# A helical minibinder on a bacterial L,D-transpeptidase

The surface that the binder covers on this bacterial L,D-transpeptidase is made largely of loops, bordered by a helical stretch. The loops present aromatic rings, prolines and an aspartate, while the helix offers a leucine and two glutamates. A 94-residue minibinder lies across this surface with its first two helices.

Target sequence: MATPISLAYQPTSADEKWIEVILSEQRVVAWEGAKAVMSFSASTGLSGTPTRVGQFRIYQKYLSTRMTGPDYNLPDVPHTMYYDGGYALHGAYWHNNFGQPMSRGCVNLSLENAEQLFTWAGPVIPQGSHQVTATKNNPGTLVVVHQ

Starting binder sequence: MSRFERLLPEARRALRFLRAAVRHYEKSKNAEPLRSVLRYFERKLARLEATGDTSDPRFITYAKRAIAKAGYLAAKREGDPRGMRKYLREYRRA

This is the structural model for those sequences.
């Protein structure tokens, strides 16, 4: 019988949703317990602005939002999932280099892959709403970032 | 209430994303992000048409026009006059 795959995180149940961000592979994996249900190429932080490693939870989601920084102003960034003090997983319409580091620390996904992850991940956005903040009864999905 | 009625706000938000991408790259020389946006919305429109979800023809018209505009801009960036003529025709027909 095959040995179970070693996971970056030990889920608390077979139903627990969690997101794995693998910086060395430039890949995002969506898990339900120990089962990978989606896997995407991604673009994470450049070496000068690395994506922070650790365990986080999505605390807020937006169907679209403006993202600004010292050298960028990006309107209508789609399917944004904030998990770490202004850092998010989100769709990126401004490049098509998924699989290579590109960002100032966020996790960039293609438009379609961001939509799929957004729909699957908690917190669940209420019908007709543009955004949602995680609560105890509507929790954010765990995000595990590692090399 | 029909499945389409529940999808209308999401469809309208998708059109906003397309228009934002077009505005972002209107003066840029790079066509590849526009082609990526174009492919995403072409697939999304194809899924709607394949399921028979055509109860709002104004959405279909607006989506086709937005796709044609993105295609025209990408063709222009690449110096592709055949593509420019194609997408201009598609825009006018939509």
């Amino acid at each position: 019988m095959a040995t179970p795959i070693s996971l970056a995180y030990q889920p608390t149940s077979a139903d627990e949703k969690w997101i794995e961000v693998i910086l060395s592979e430039q890949r995002v994996v969506a898990w339900e317990g120990a089962k990978a249900v989606m896997s995407f190429s991604a673009s994470t932080g450049l070496s000068g602005t690395p994506t922070r490693v650790g365990q986080f939870r999505i605390y807020q989601k937006y169907l679209s939002t403006r993202m600004t920084g010292p050298d960028y102003n990006l309107p209508d960034v789609p399917h944004t999932m904030y998990y770490d003090g202004g850092y998010a997983l989100h769709g990126a319409y401004w490049h098509n280099n998924f699989g290579q580091p590109m960002s100032r620390g966020c996790v960039n996904l293609s438009l379609e892959n961001a939509e799929q992850l957004f729909t699957w991940a908690g917190p669940v956005i209420p019908q007709g709403s543009h955004q949602v903040t995680a609560t105890k009864n509507n929790p954010g999905t765990l995000v595990v970032v590692h090399q | 209430m029909s499945r389409f009625e529940r999808l209308l706000p999401e469809a309208r938000r998708a059109l906003r994303f397309l228009r934002a991408a077009v505005r972002h790259y209107e003066k840029s020389k790079n066509a590849e992000p526009l082609r990526s946006v174009l492919r995403y919305f072409e697939r999304k429109l194809a899924r709607l048409e394949a399921t028979g979800d055509t109860s709002d023809p104004r959405f279909i018209t607006y989506a086709k026009r937005a796709i044609a505009k993105a295609g025209y801009l990408a063709a222009k960036r690449e110096g592709d006059p055949r593509g420019m003529r194609k997408y201009l025709r598609e825009y006018r027909r939509a």

Every structure and every change in binding described here comes from computation, not from measurement. Each trial makes one or two mutations in the incumbent, the best binder so far, and is compared with it.

## The loop edge and the acidic patch

Trial 1 makes R13K in helix 1, where the arginine rests against target L63. The variant scores below the incumbent. It has no reliable modelled pose, so its contacts are unknown. Lysine preserves the charge, which suggests that the reach or broad, flat tip of arginine matters here.

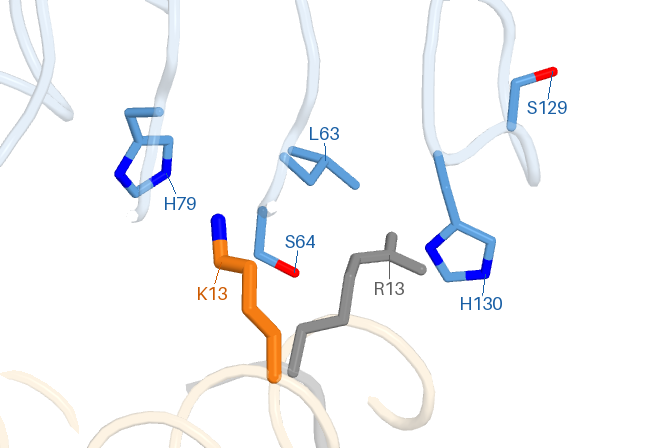
R13K near target L63, S64 and H130, with the old side chain gray, the new one orange and the target's residues blue. Throughout, dashed lines are the polar contacts of just the one model drawn; the text counts only contacts that most of the models share.

Trial 2 combines F17K in helix 1 with R43Q in helix 2. The phenylalanine lies on target P78, and the arginine forms a salt bridge with target E112. Predicted binding is far weaker, and the binder cannot be placed with confidence. Putting a charge at a nonpolar contact and neutralizing half of an ion pair could each be costly, but their effects cannot be separated.

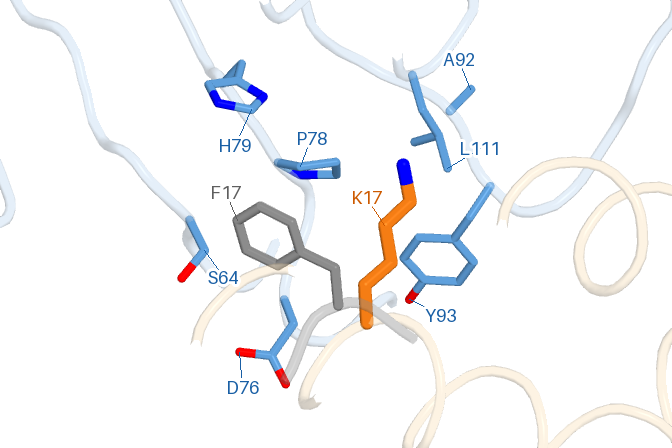
F17K laid onto the earlier design's pose, near target P78, Y93 and L111.

In trial 3, R23F replaces a helix 1 arginine that only grazes target D76, and R47Q replaces a helix 2 arginine paired with target E112. The combination is predicted to diminish binding. No dependable pose emerges. Both mutations remove positive charge beside an acidic target residue, a plausible source of the loss.

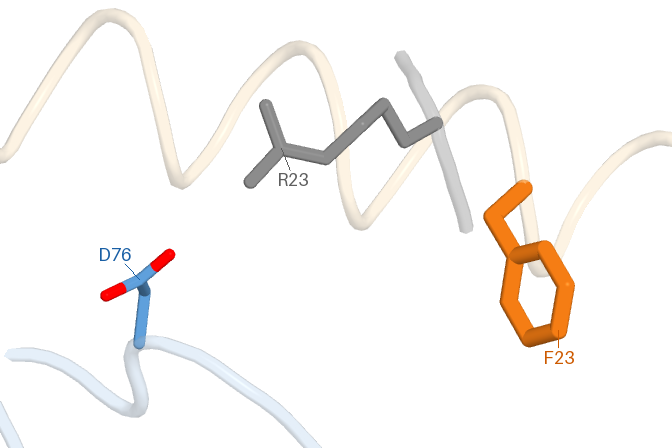
R23F beside target D76.

## Helix 1 over the target's Y93 loop

Trial 4 introduces A20F and Y25F. Binder A20 lightly touches target P75, D76 and Y93, whereas Y25 has no steady contact. The result is inferior by the score, and its placement is uncertain. A phenyl ring may be too large for the space over these loops, although the loss of the tyrosine hydroxyl could also contribute.

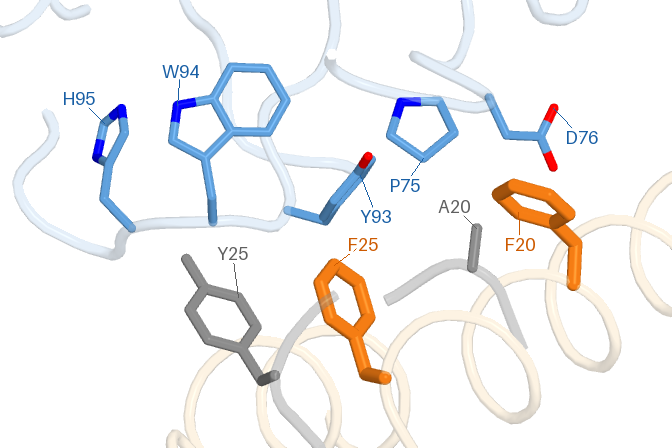
A20F and Y25F, with target P75, D76, Y93, W94 and H95.

Trial 5 changes the same lightly touching alanine through A20E, while R43A removes an arginine that bridges to target E112. The modelled interface deteriorates, leaving no trustworthy pose. The glutamate would stand near target D76, so repulsion, crowding and the missing salt bridge are all possible causes.

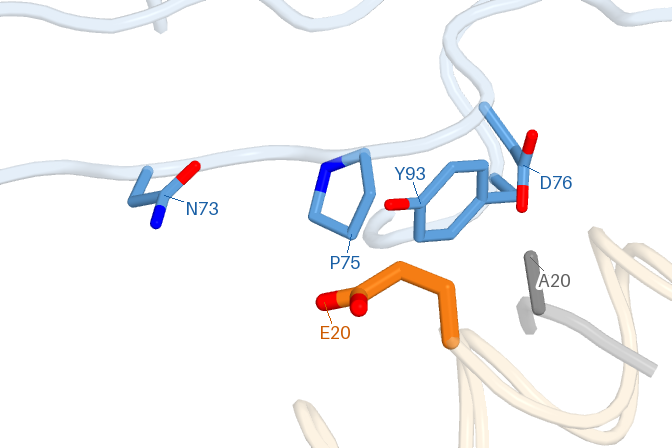
A20E near target P75, D76 and Y93.

Trial 6 makes only A21T, at an alanine that sits against target Y93. Predicted binding is weaker, with no well-defined pose. Threonine is larger, more polar and less suited to a helix than alanine, and any of these differences could disturb a close fit against the ring.

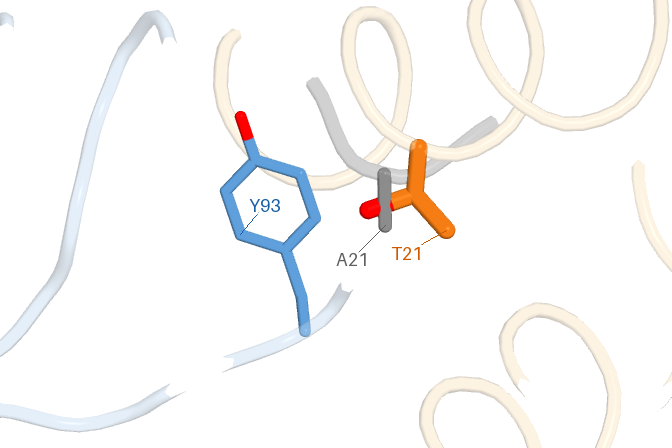
A21T beside target Y93.

## Helix 2 at the target's W94–N96 loop, and helix 3

Trial 7 makes P33A early in helix 2, where the proline lies against target W94 and H95. The variant scores far above the incumbent and replaces it. Alanine keeps both contacts. Elsewhere, binder F17 gains packing on target Y93, and binder E32 loses its hydrogen bond to target N96. Alanine restores a backbone NH and removes a rigid ring, so it may let the helices settle more favorably on the loop.

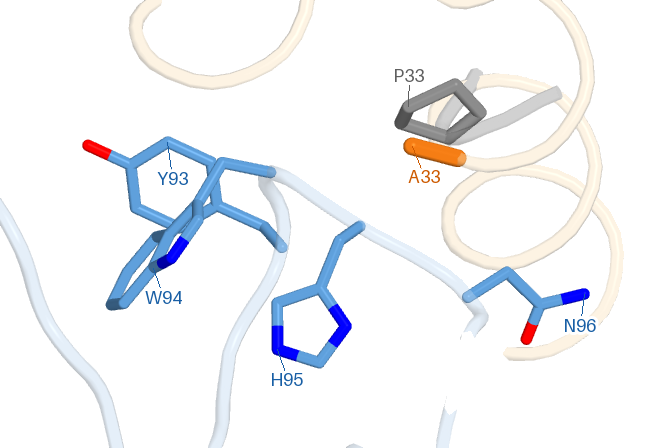
P33A against target Y93, W94, H95 and N96.

Trial 8, which carries P33A forward, adds S36A and A50G in helix 2. The serine has been the partner of target N96 in a hydrogen bond, and A50 makes no steady contact. Predicted binding is essentially unchanged, and the incumbent stays. A36 only brushes target N96 and L111, G50 remains off the interface, and binder E32 now leans on N96. The serine's hydrogen bond seems dispensable, perhaps because water can replace it.

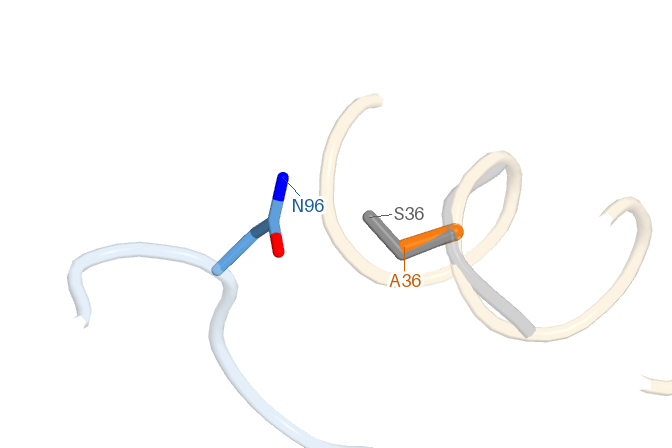
S36A beside target N96.

Trial 9 makes P57A and E78Q in helix 3, where neither original residue has a steady contact with the target. This variant is inferior by the score. The replacements also stay clear of the target, but binder A20 gains packing on target P75 and Y93 while binder F17 loses it on Y93. The contacts do not explain the decline, which may be an indirect effect of the binder's fold.

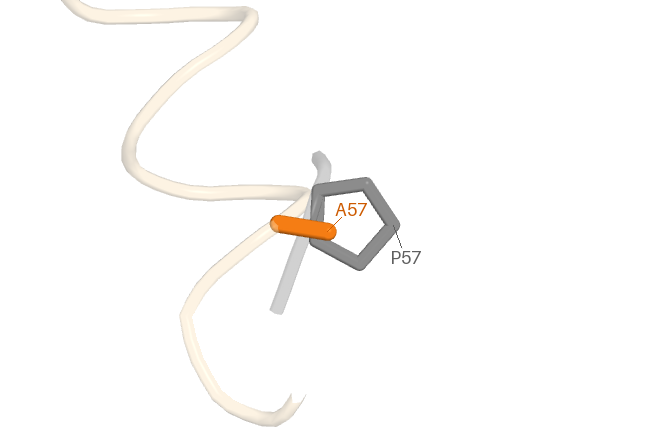
P57A, with the old binder laid onto the new pose and no target residue close enough to draw.

## Target Y93 and the flanks on either side

Trial 10 pairs R13W with A21Q. In the incumbent, the arginine touches target L63 and S64, and the alanine touches target Y93. The pair is predicted to diminish binding. W13 spreads over target L63, S64, P78 and H79 and forms a hydrogen bond with S64, Q21 stays on Y93, and binder P9 reaches target G128. However, binder R16 loses its salt bridge with target D76, A20 leaves that same aspartate, and H24 leaves target W94. The larger side chains may shift helix 1, gaining contacts at one end while loosening others.

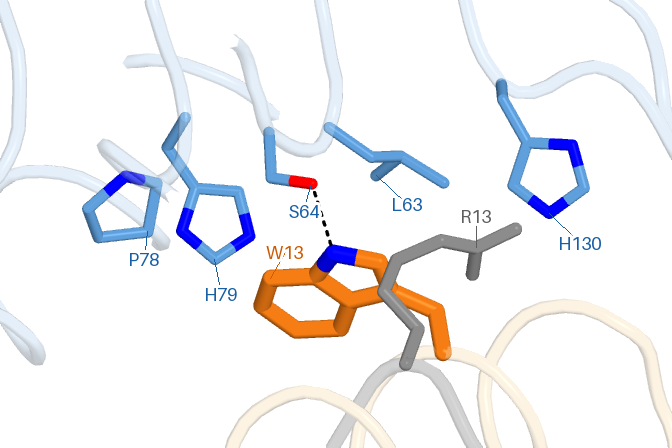
R13W with target L63, S64, P78, H79 and H130.

Trial 11 joins A21V, at the alanine on target Y93, with Y40R. This helix 2 tyrosine covers target L111 and E112 and makes a hydrogen bond to target E115. The variant scores far below the incumbent and cannot be positioned reliably. Arginine might seem suited to the glutamates, but it probably cannot replace an aromatic ring on the leucine. The branched valine may also crowd Y93, so neither mutation can be blamed alone.

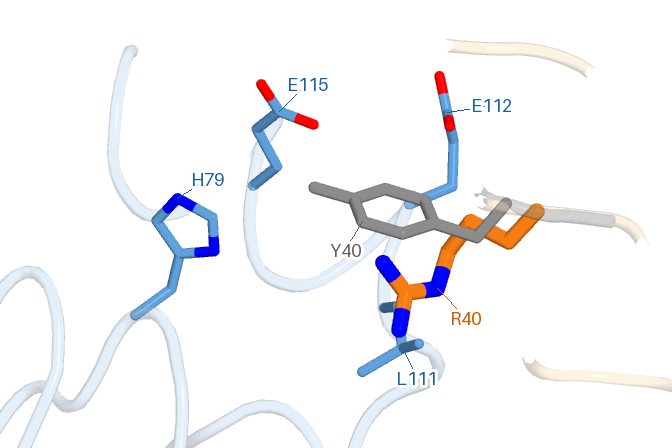
Y40R laid onto the earlier design's pose, near target L111, E112 and E115.

Trial 12 makes A21S, again at the contact with target Y93, and K44Y, at a helix 2 lysine that forms a salt bridge with target E115. The modelled interface deteriorates. S21 still meets Y93 and binder R13 gains target H130, but Y44 finds no steady partner. The lost ion pair is a likely cause, and a polar hydroxyl may also suit the ring less well than a plain methyl group.

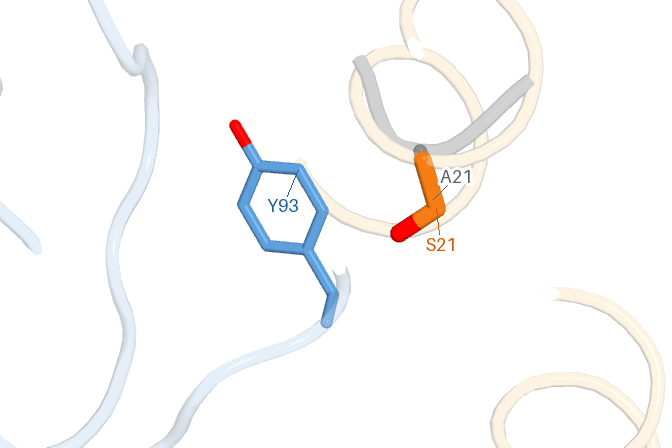
A21S beside target Y93.

## The supporting helix and the loop contacts

Trial 13 makes L73M in helix 3, at a leucine with no steady target contact. The score is about level, so the incumbent is retained. Methionine does not engage the target either, and this exchange of similar nonpolar side chains appears to be tolerated.

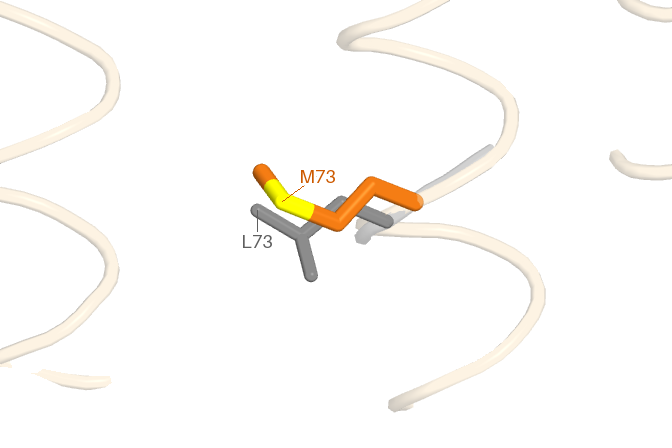
L73M, with no target residue close enough to draw.

Trial 14 makes F17H, where the phenylalanine now touches target P78, Y93 and L111. Predicted binding hardly changes, and the mutation is not kept. H17 lies against target S64, D76 and P78 and forms a hydrogen bond with S64. Binder F41 picks up target L111, binder A20 moves from target D76 to Y93, and binder E10 approaches the like-charged target E115. A smaller, polar ring apparently suffices, with new contacts offsetting the old.

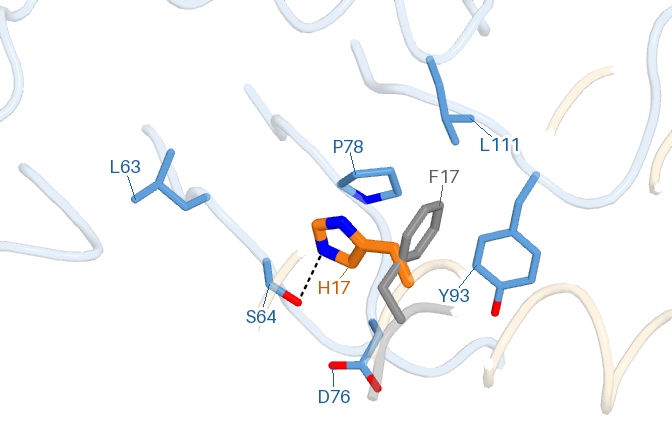
F17H among target S64, D76, P78, Y93 and L111.

Trial 15 combines P9A in helix 1 with E32K in helix 2. The proline has no steady contact, and the glutamate only skims target N96. The pair is predicted to boost binding greatly, and this variant becomes the incumbent. A9 remains off the interface, and K32 touches N96 just as lightly. Binder F17 gains target S64, A20 trades target D76 for Y93, and both F17 and H24 lose their packing on Y93. Binder E10 lies near target E115.

These shifts do not account for so large a gain. Removing the proline may steady helix 1, and reversing the charge may favor a site with several acidic residues, but neither mutation is tested alone.

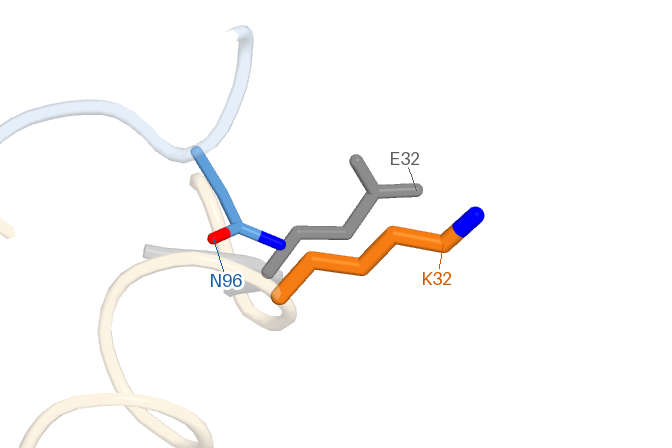
E32K beside target N96.

Trial 16 makes R13W by itself, in the binder that now carries P9A, E32K and P33A. Here the arginine rests on target L63. The variant scores about the same and is not adopted. W13 touches target L63, S64 and H130, and binder H24 regains target Y93. Tryptophan and arginine share a broad, flat group that lysine lacks, so shape may count for more than charge. The result also casts suspicion on A21Q in trial 10, though the backgrounds differ.

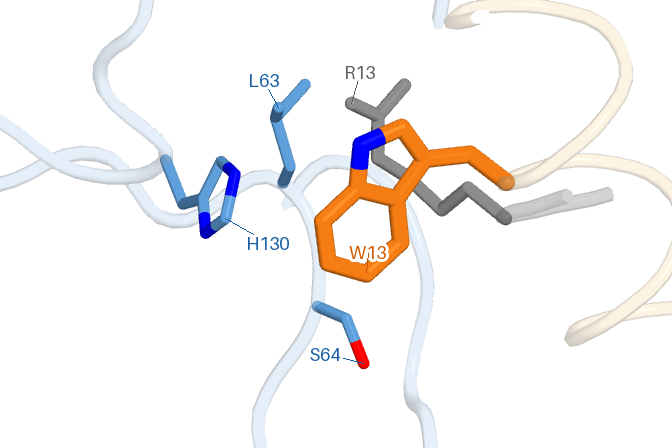
R13W with target L63, S64 and H130.

Trial 17 makes A21L and S36R. The alanine lies on target Y93, and the serine now makes only glancing contact with target N96. Predicted binding is much weaker. L21 remains on Y93, while R36 packs against target H95 and donates a hydrogen bond to the Y93 backbone. Binder H24 gains target P75 and binder A33 gains Y93, but A20 loses Y93, and R16 loses both its packing and its salt bridge with target D76. As in trial 10, added bulk may displace helix 1, and either mutation could be responsible.

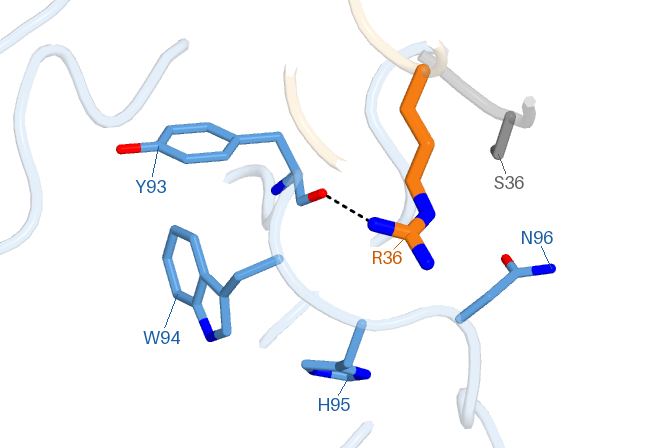
S36R with target Y93, W94, H95 and N96.

## What the surface asks of a binder

The best design overall is that of trial 15, with P9A, E32K and P33A. It scores far above the starting binder, and its interface is predicted with confidence.

Final binder sequence: MSRFERLLAEARRALRFLRAAVRHYEKSKNAKALRSVLRYFERKLARLEATGDTSDPRFITYAKRAIAKAGYLAAKREGDPRGMRKYLREYRRA

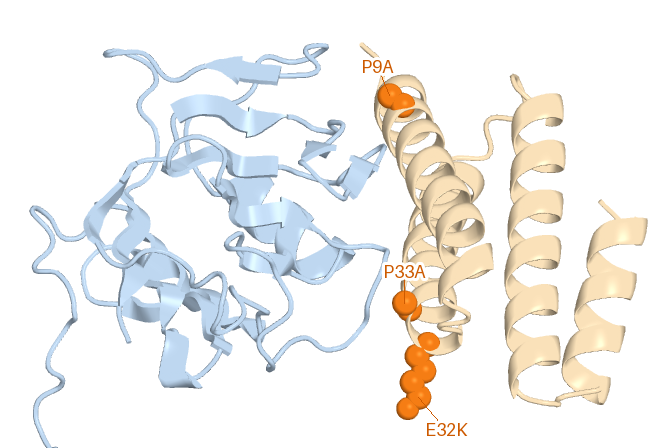
The final complex, with the target pale blue, the binder pale orange and the side chains that differ from the start as orange spheres.

The predictions favor small side chains against the target's Y93–H95 loop. Alanine at binder position 33 gives the one large gain traceable to a single mutation. Alanine also appears best at 20 and 21, where every variant with a replacement scores lower, although only A21T is tested alone. Around this center, binder H24 rests on target W94 and V37 spans target Y93 and L111, but neither is varied.

On one flank, the predictions favor a ring at binder position 17, phenylalanine or histidine, over target P78, and arginine or tryptophan at 13 against target L63. On the other, they support keeping binder Y40 across target L111, E112 and E115. Positive side chains complement the target's acids, with binder R16 at D76, R43 at E112 and K44 at E115, although the evidence for each comes from paired mutations. A9 and K32 are favored together, for reasons that remain uncertain.

The predictions argue against lysine at 13, proline at 33, bulky or polar replacements at 20 and 21, and the removal of positive charges that face the acidic residues. Additional contacts are not enough in themselves, particularly when they come at the expense of the salt bridge to target D76.